# Mutating a minibinder against an anti-sigma factor antagonist

A phenylalanine, with its broad aromatic ring, sits in a loop of the anti-sigma factor antagonist from Bailinhaonella thermotolerans. This protein is the target for a helical minibinder of 82 residues.

Target sequence: MDVSVVRRTADSAELRVCGEVDISTAGVLRMRLHREIDGGRRRLVVDFSGVRFCDASGLRVLVATRNRLLRIGGSLRLSGVSDNLRKILRLTGLEGVFPPTPIPVRP

Starting binder sequence: SRRERRKEAFEKLLERAAEAVKKGNLSEKEIKKFAKAIAVFLDGMDFEDFFDVLEDFRDKYEDYEDVRSGIRRIFYAALQID

The predicted pose of the binder on its target:
Amino acid sequence: MDVSVVRRTADSAELRVCGEVDISTAGVLRMRLHREIDGGRRRLVVDFSGVRFCDASGLRVLVATRNRLLRIGGSLRLSGVSDNLRKILRLTGLEGVFPPTPIPVRP
Amino acid sequence: SRRERRKEAFEKLLERAAEAVKKGNLSEKEIKKFAKAIAVFLDGMDFEDFFDVLEDFRDKYEDYEDVRSGIRRIFYAALQID
Repeated sequence: MDVSVVRRTADSAELRVCGEVDISTAGVLRMRLHREIDGGRRRLVVDFSGVRFCDASGLRVLVATRNRLLRIGGSLRLSGVSDNLRKILRLTGLEGVFPPTPIPVRP
Repeated sequence: SRRERRKEAFEKLLERAAEAVKKGNLSEKEIKKFAKAIAVFLDGMDFEDFFDVLEDFRDKYEDYEDVRSGIRRIFYAALQID
């Protein structure tokens, strides 16, 4: 699993996650996201388009990170969520927590 | 098989939670109790088995919005255990 910073400002960051998010990698994902918050970012976007697998340990990191951000007036958004992950979000009641990001419509 | 017995145990746990919801017994303490039990199954459970169990459960309780809502509350709590 790899985590990279796509873009960063003083108060926001977009990170891309690639590979598999499971119990062996979730701790690294948590550390990378919380490091951005520690550094002053309050608005995070996590791009999951490169994620081939995500289990409950990955979902737990996302929920914990969002809750931390909400406590300080921030936000967490997901992008690039696969159809399978979206089904899991719906079945577990997290779709309202992580709604699908609309693909920009071009005229 | 051991995999099938784990799936069956998870299914039975969800059924016990459904019964608690139906009886109106979903206090904050009951949510935490069920969430802890569910969290054990969530860690390391095969993604296909997890999905199969949840989809079957949702189909079974299609007409019971209060059950499905209560279960979503429990899952949300389980995902916050750490």

Every structure and outcome here is computed, and none comes from a binding experiment. Each variant carries one mutation in the binder and is compared with the reference, meaning the best design so far.

## Methionine 45 to leucine

Q: What happens when leucine replaces a methionine in a binder loop?

A: The mutation is predicted to be harmless but brings no gain, so the starting design remains the reference. Both side chains are hydrophobic and similar in size. Neither design can be placed reliably on the target, leaving no contacts to compare.

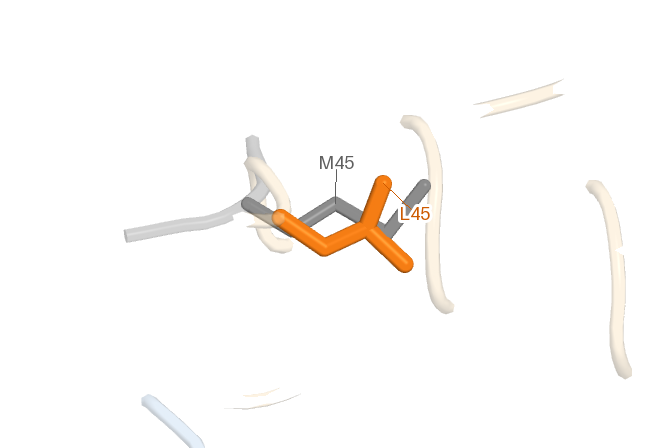
Methionine 45 to leucine, with the old side chain gray and the new one orange; target residues, blue in these close-ups, are too distant to appear here. Only one of the repeated predictions is pictured each time, with dashes for its possible hydrogen bonds; the text follows the consensus of the predictions, so the two can differ.

## Aspartate 82 to tyrosine

Q: How does an aromatic ring fare at the binder's last position?

A: It is predicted to weaken binding, and Asp82 stays. Tyrosine removes a negative charge and adds bulk to the terminal loop, but the binder's placement is uncertain before and after, so the cause is unclear.

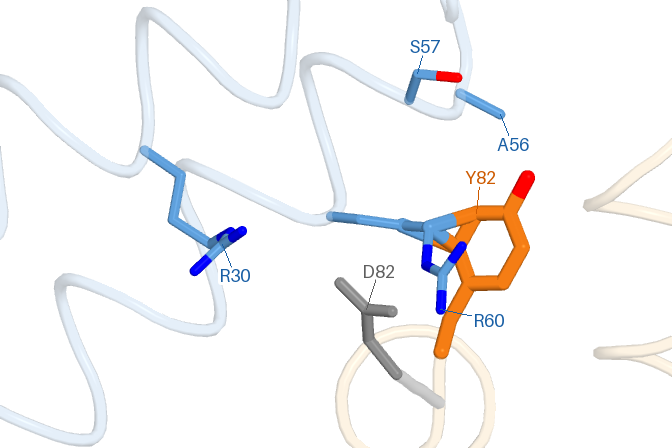
Aspartate 82 to tyrosine, with target Arg30, Ala56, Ser57 and Arg60.

## Phenylalanine 75 to tyrosine

Q: What does adding a hydroxyl to this ring in helix 4 do?

A: The addition is computed to be unfavorable. A hydroxyl can be costly to bury without a hydrogen-bond partner, though neither design docks clearly enough to show whether that applies.

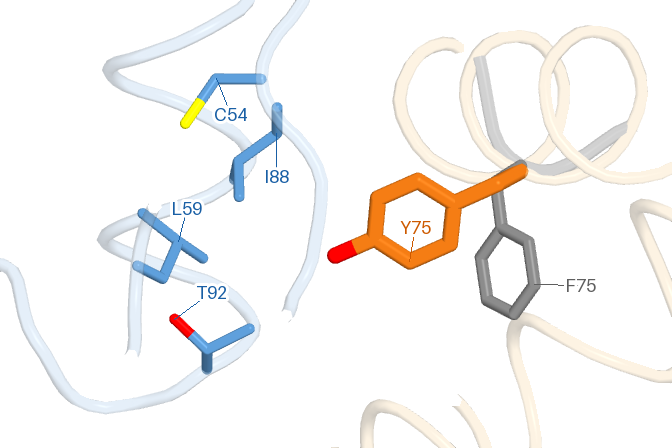
Phenylalanine 75 to tyrosine, with the old binder laid onto the new pose beside target Cys54, Leu59, Ile88 and Thr92.

## Phenylalanine 75 to aspartate

Q: What about a small acid at the same position?

A: Aspartate is expected to reduce affinity, so Phe75 stays. Again there are no dependable contacts to read. Both replacements are more polar than phenylalanine, which suggests that the position prefers a nonpolar side chain.

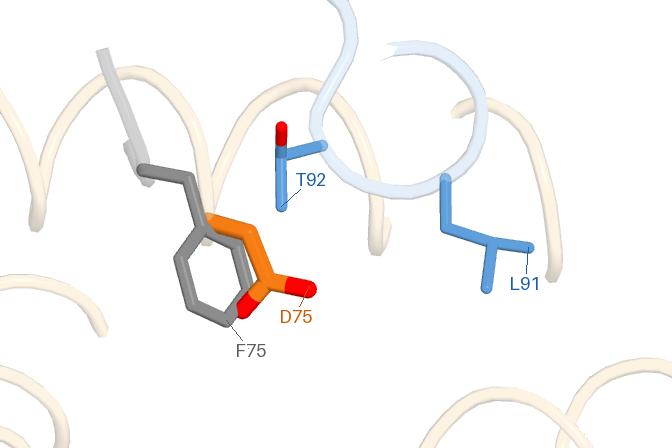
Phenylalanine 75 to aspartate, with target Leu91 and Thr92.

## Glutamate 48 to arginine

Q: What follows from reversing a charge in helix 3?

A: The reversal is predicted to strengthen binding, and this variant becomes the reference. The binder now takes a defined position on the target, yet Arg48 makes no consistent contact there. A better overall charge balance is possible, but direct contacts do not explain the gain.

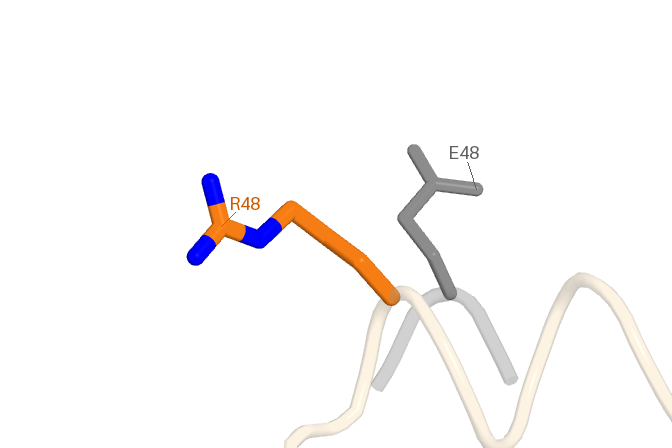
Glutamate 48 to arginine, with no target residue near enough to draw.

## Phenylalanine 47 to tyrosine

Q: How does the neighboring ring in helix 3 respond to a hydroxyl?

A: Tyrosine is predicted to be tolerated, and the reference is unchanged. Phe47 lies against target Phe53, Asp55, Ala56 and Ile88, whereas Tyr47 keeps only target Phe53. Since the outcome hardly shifts, the lost contacts may contribute little.

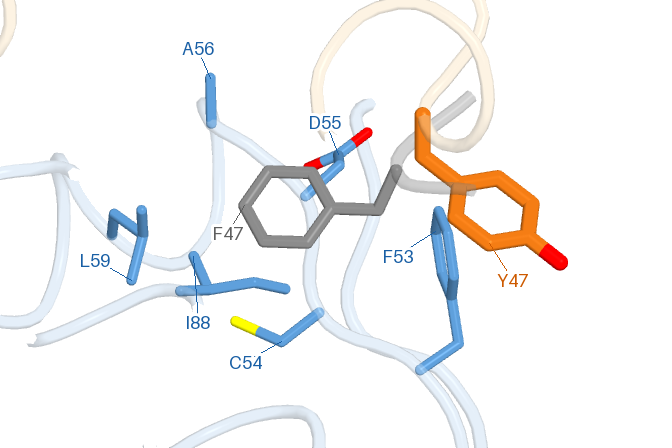
Phenylalanine 47 to tyrosine, with target Phe53, Asp55, Ala56 and Ile88 among the residues shown.

## Leucine 42 to alanine

Q: What is the effect of shortening this side chain in helix 2?

A: Shortening it is predicted to be harmful. Leu42 rests against target Ala56, and with Ala42 the binder loses its defined placement. The small target alanine probably needs a partner with leucine's reach to close the gap.

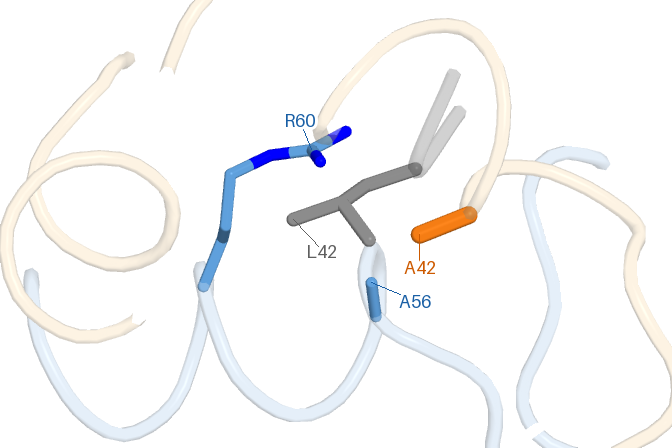
Leucine 42 to alanine, with target Ala56 and Arg60.

## Leucine 79 to aspartate

Q: How does an acid of similar shape compare with this leucine in helix 4?

A: It is predicted to be severely damaging. Leu79 nestles against target Leu59, Arg60 and Leu94, while the Asp79 variant has no reliable docking arrangement. The likely cost is stripping water from a charge placed between leucines, which the nearby arginine apparently cannot repay.

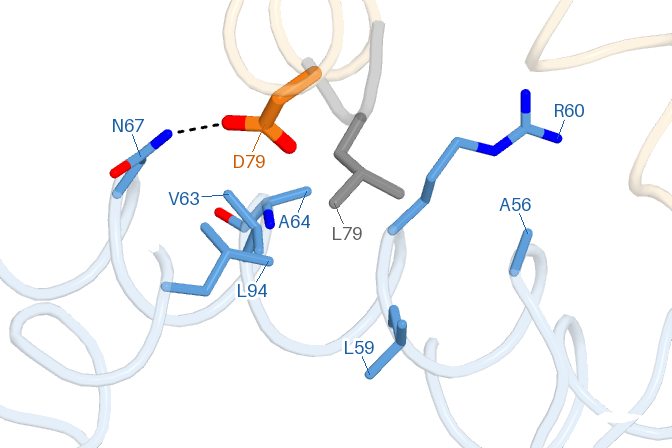
Leucine 79 to aspartate, with target residues including Leu59, Arg60, Val63 and Leu94.

## Leucine 54 to alanine

Q: What happens when this leucine in helix 3 is cut back to a methyl group?

A: The cut is expected to reduce affinity. Leu54 meets target Leu91, and with alanine the complex becomes uncertain. Two leucines can shield each other from water, and alanine is probably too short to do the same.

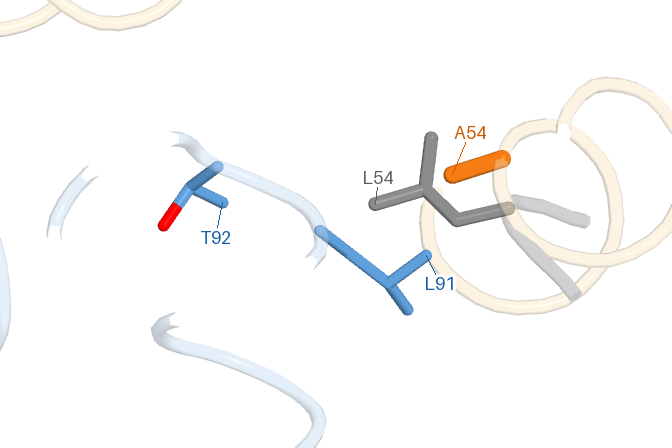
Leucine 54 to alanine, with target Leu91 and Thr92.

## Leucine 54 to serine

Q: And with a small polar side chain there?

A: Serine is computed to be unfavorable too, so Leu54 stays. The contact with target Leu91 again gives way to an uncertain placement. Alanine and serine differ in polarity but are both small, pointing to lost hydrophobic bulk as the shared problem.

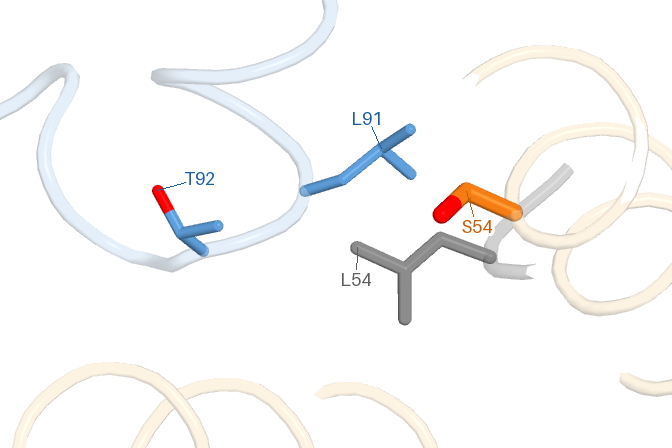
Leucine 54 to serine, with target Leu91 and Thr92.

## Leucine 79 to glutamate

Q: How does a longer acid fare at position 79?

A: Glutamate is predicted to weaken binding greatly, and Leu79 is retained. Without leucine against target Leu59, Arg60 and Leu94, the binder can no longer be placed with confidence. Both acids fare badly despite their different lengths, suggesting that negative charge is a poor match for this largely oily patch.

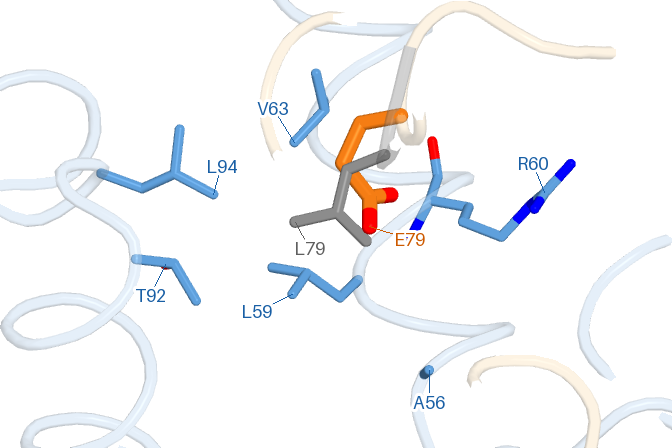
Leucine 79 to glutamate, with target residues including Leu59, Arg60, Val63 and Leu94.

## Arginine 58 to histidine

Q: What comes of exchanging a long, charged side chain in helix 3 for a compact ring?

A: The exchange is expected to enhance affinity greatly, and His58 joins Arg48 in the reference. Old and new residues both lean on target Leu91, while binder Glu55 gains a contact with target Lys87. Histidine, being smaller and mostly neutral, may fit the leucine better and remove repulsion near the lysine.

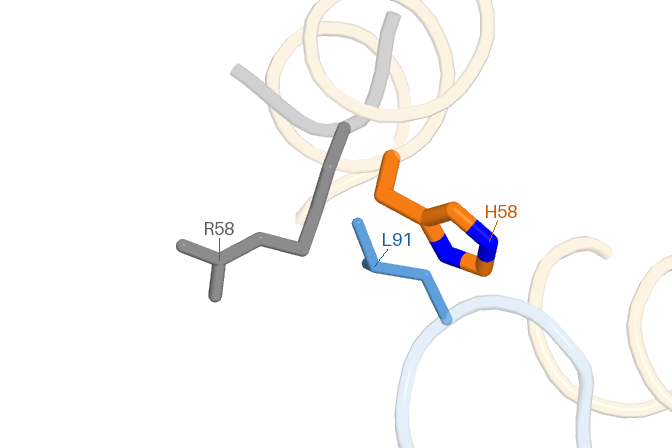
Arginine 58 to histidine, with target Leu91.

## Arginine 72 to tyrosine

Q: What does a ring do in place of this arginine in helix 4?

A: It is predicted to be harmless, without displacing the reference. Arg72 touches target Gly93, and Tyr72 reaches target Thr92 as well. Binder Tyr76 also gains a hydrogen bond to target Asn67, so added contacts do not always improve a prediction.

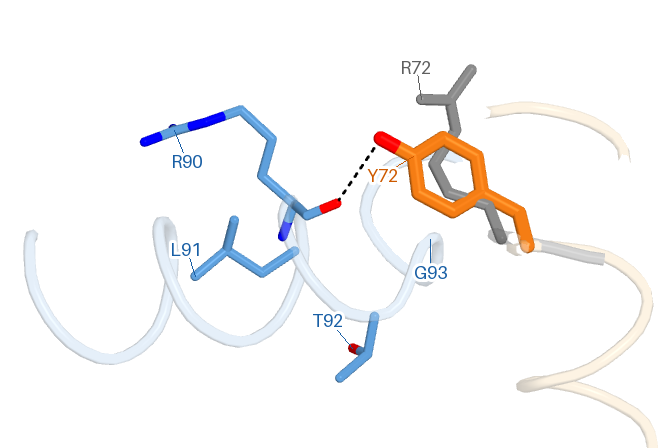
Arginine 72 to tyrosine, with target Arg90, Leu91, Thr92 and Gly93.

## Isoleucine 81 to arginine

Q: How does a positive charge fare in the binder's terminal loop?

A: This mutation is predicted to be damaging, and Ile81 stays. The backbone hydrogen bond to target Arg60 is present with either residue, so the contacts do not account for the loss. Repulsion between the two arginines is one possibility.

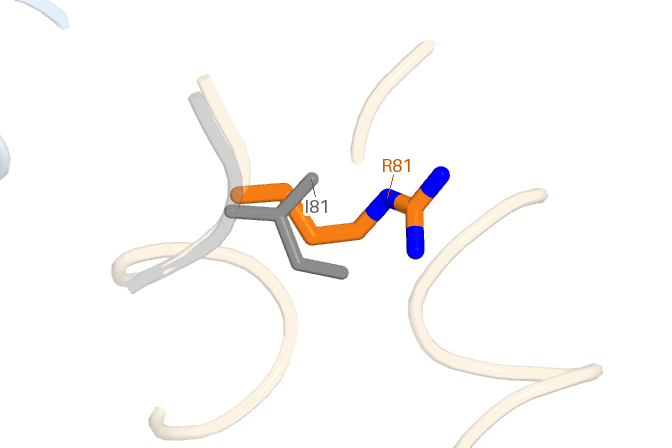
Isoleucine 81 to arginine, with no target residue close enough to show.

## Phenylalanine 47 to glycine

Q: What happens when position 47 loses its side chain altogether?

A: Removal is predicted to be advantageous, and Gly47 enters the reference. Just before the mutation, Phe47 lies against target Phe53, Cys54 and Asp55; glycine only grazes target Phe53 and Asp55. Meanwhile binder Arg48 gains contact with target Phe53, and binder Phe51 with target Asp55 and Leu59. A ring at 47, whether phenylalanine or tyrosine, may keep these neighbors from settling in.

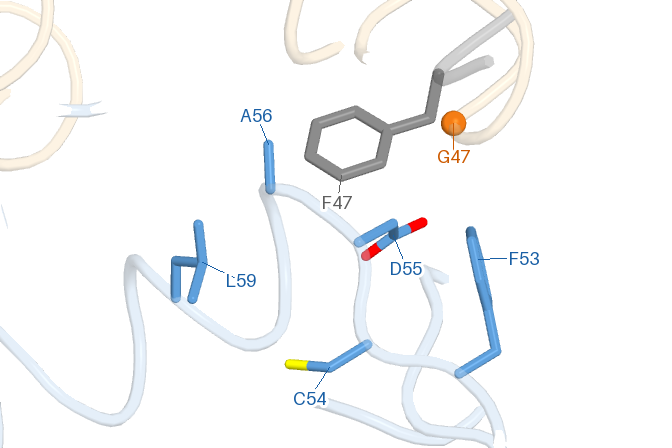
Phenylalanine 47 to glycine, with target Phe53, Cys54, Asp55, Ala56 and Leu59.

## Arginine 2 to lysine

Q: What is the effect of swapping one positive residue for another in helix 1?

A: The swap is computed to be neutral and is not carried forward. Neither residue has a lasting contact with the target, and the charge is preserved, which fits the lack of change.

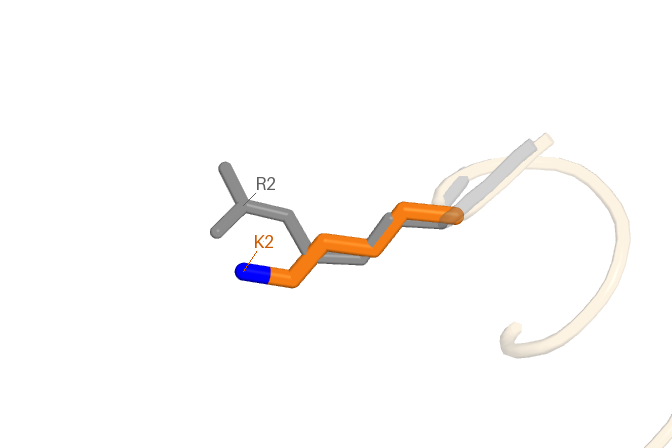
Arginine 2 to lysine, with no target residue within drawing range.

## Phenylalanine 50 to leucine

Q: How does a smaller hydrophobic residue fare at position 50 in helix 3?

A: Leucine is predicted to be helpful, making this variant the reference. Neither side chain holds a steady contact with the target. Elsewhere, binder Phe51 gains contact with target Phe53, while binder Ala39 loses a backbone hydrogen bond to target Arg60. The benefit seems indirect, perhaps from repacking within the binder that brings the two rings together.

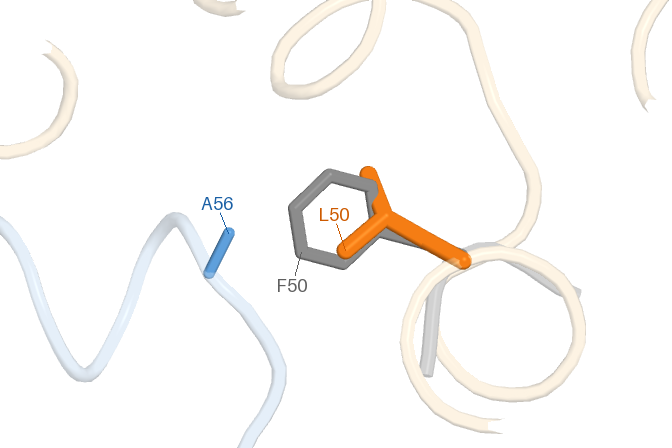
Phenylalanine 50 to leucine, with target Ala56.

## Phenylalanine 51 to leucine

Q: What does the same substitution do one position along?

A: Here it is computed to be highly unfavorable, so Phe51 stays. The ring spans target Phe53, Asp55, Leu59 and Ile88, whereas Leu51 keeps only Ile88 of these and shifts toward target Asn84 and Lys87. Binder Arg48 loses a salt bridge with target Glu20, and binder Leu42 and Glu55 lose contact with target Arg60 and Leu91, respectively. A new contact between binder Arg72 and target Thr92 does not compensate. The broad ring probably anchors the binder across the target's loop and helices.

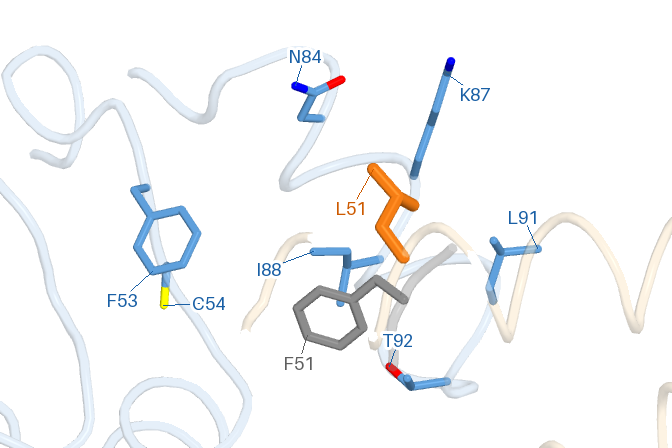
Phenylalanine 51 to leucine, with target residues including Phe53, Asn84, Lys87 and Ile88.

## Alanine 39 to leucine

Q: What does extra bulk do at this position in helix 2?

A: It is predicted to be tolerated, and the reference stands. Alanine and leucine both just brush target Arg60. Binder Leu79 gains contact with that arginine as binder Leu42 loses it, while binder Leu79 and Gln80 part from target Leu59 and Val63, respectively. The contacts appear to rearrange without net benefit.

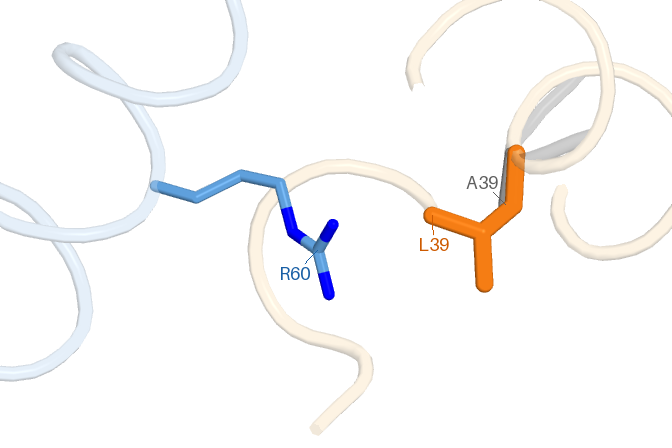
Alanine 39 to leucine, with target Arg60.

## The mutations carried forward

The best design combines glutamate 48 to arginine, arginine 58 to histidine, phenylalanine 47 to glycine and phenylalanine 50 to leucine. Together they are predicted to strengthen binding greatly over the start, and the interface is modelled with confidence.

Final binder sequence: SRRERRKEAFEKLLERAAEAVKKGNLSEKEIKKFAKAIAVFLDGMDGRDLFDVLEDFHDKYEDYEDVRSGIRRIFYAALQID

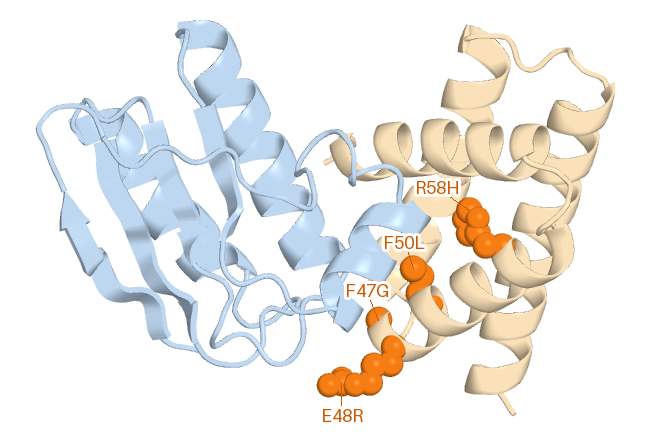
The whole final complex, with the target pale blue, the binder pale orange and the side chains that differ from the start as orange spheres.

## What this target wants from a binder

The predictions favor a hydrophobic center. Binder Phe51 supplies an aromatic ring against target Phe53, Leu59 and Ile88, and binder Leu79 covers target Leu59 and Leu94. Leucine also suits binder position 54, against target Leu91, and position 42, against target Ala56 and Arg60. Binder Phe75, beside target Thr92, is preferred to the more polar residues tried in the starting design.

Around that center, the modelled complex pairs polar groups. Binder Arg48, Asp43 and Glu55 form salt bridges with target Glu20, Arg60 and Lys87, respectively. The compact binder His58 rests on target Leu91 and hydrogen-bonds to its backbone, while binder Gln80 hydrogen-bonds to target Asn67. Of these polar positions, only 48 and 58 are tested by mutation.

Near the binder's Phe51, the predictions favor less bulk, with glycine at 47 and leucine at 50. They disfavor shrinking binder Leu42 or Leu54, arginine at 81 and, in the starting design, tyrosine at 82. Above all, they argue against an acid at binder position 79 and against trading the ring at 51 for leucine.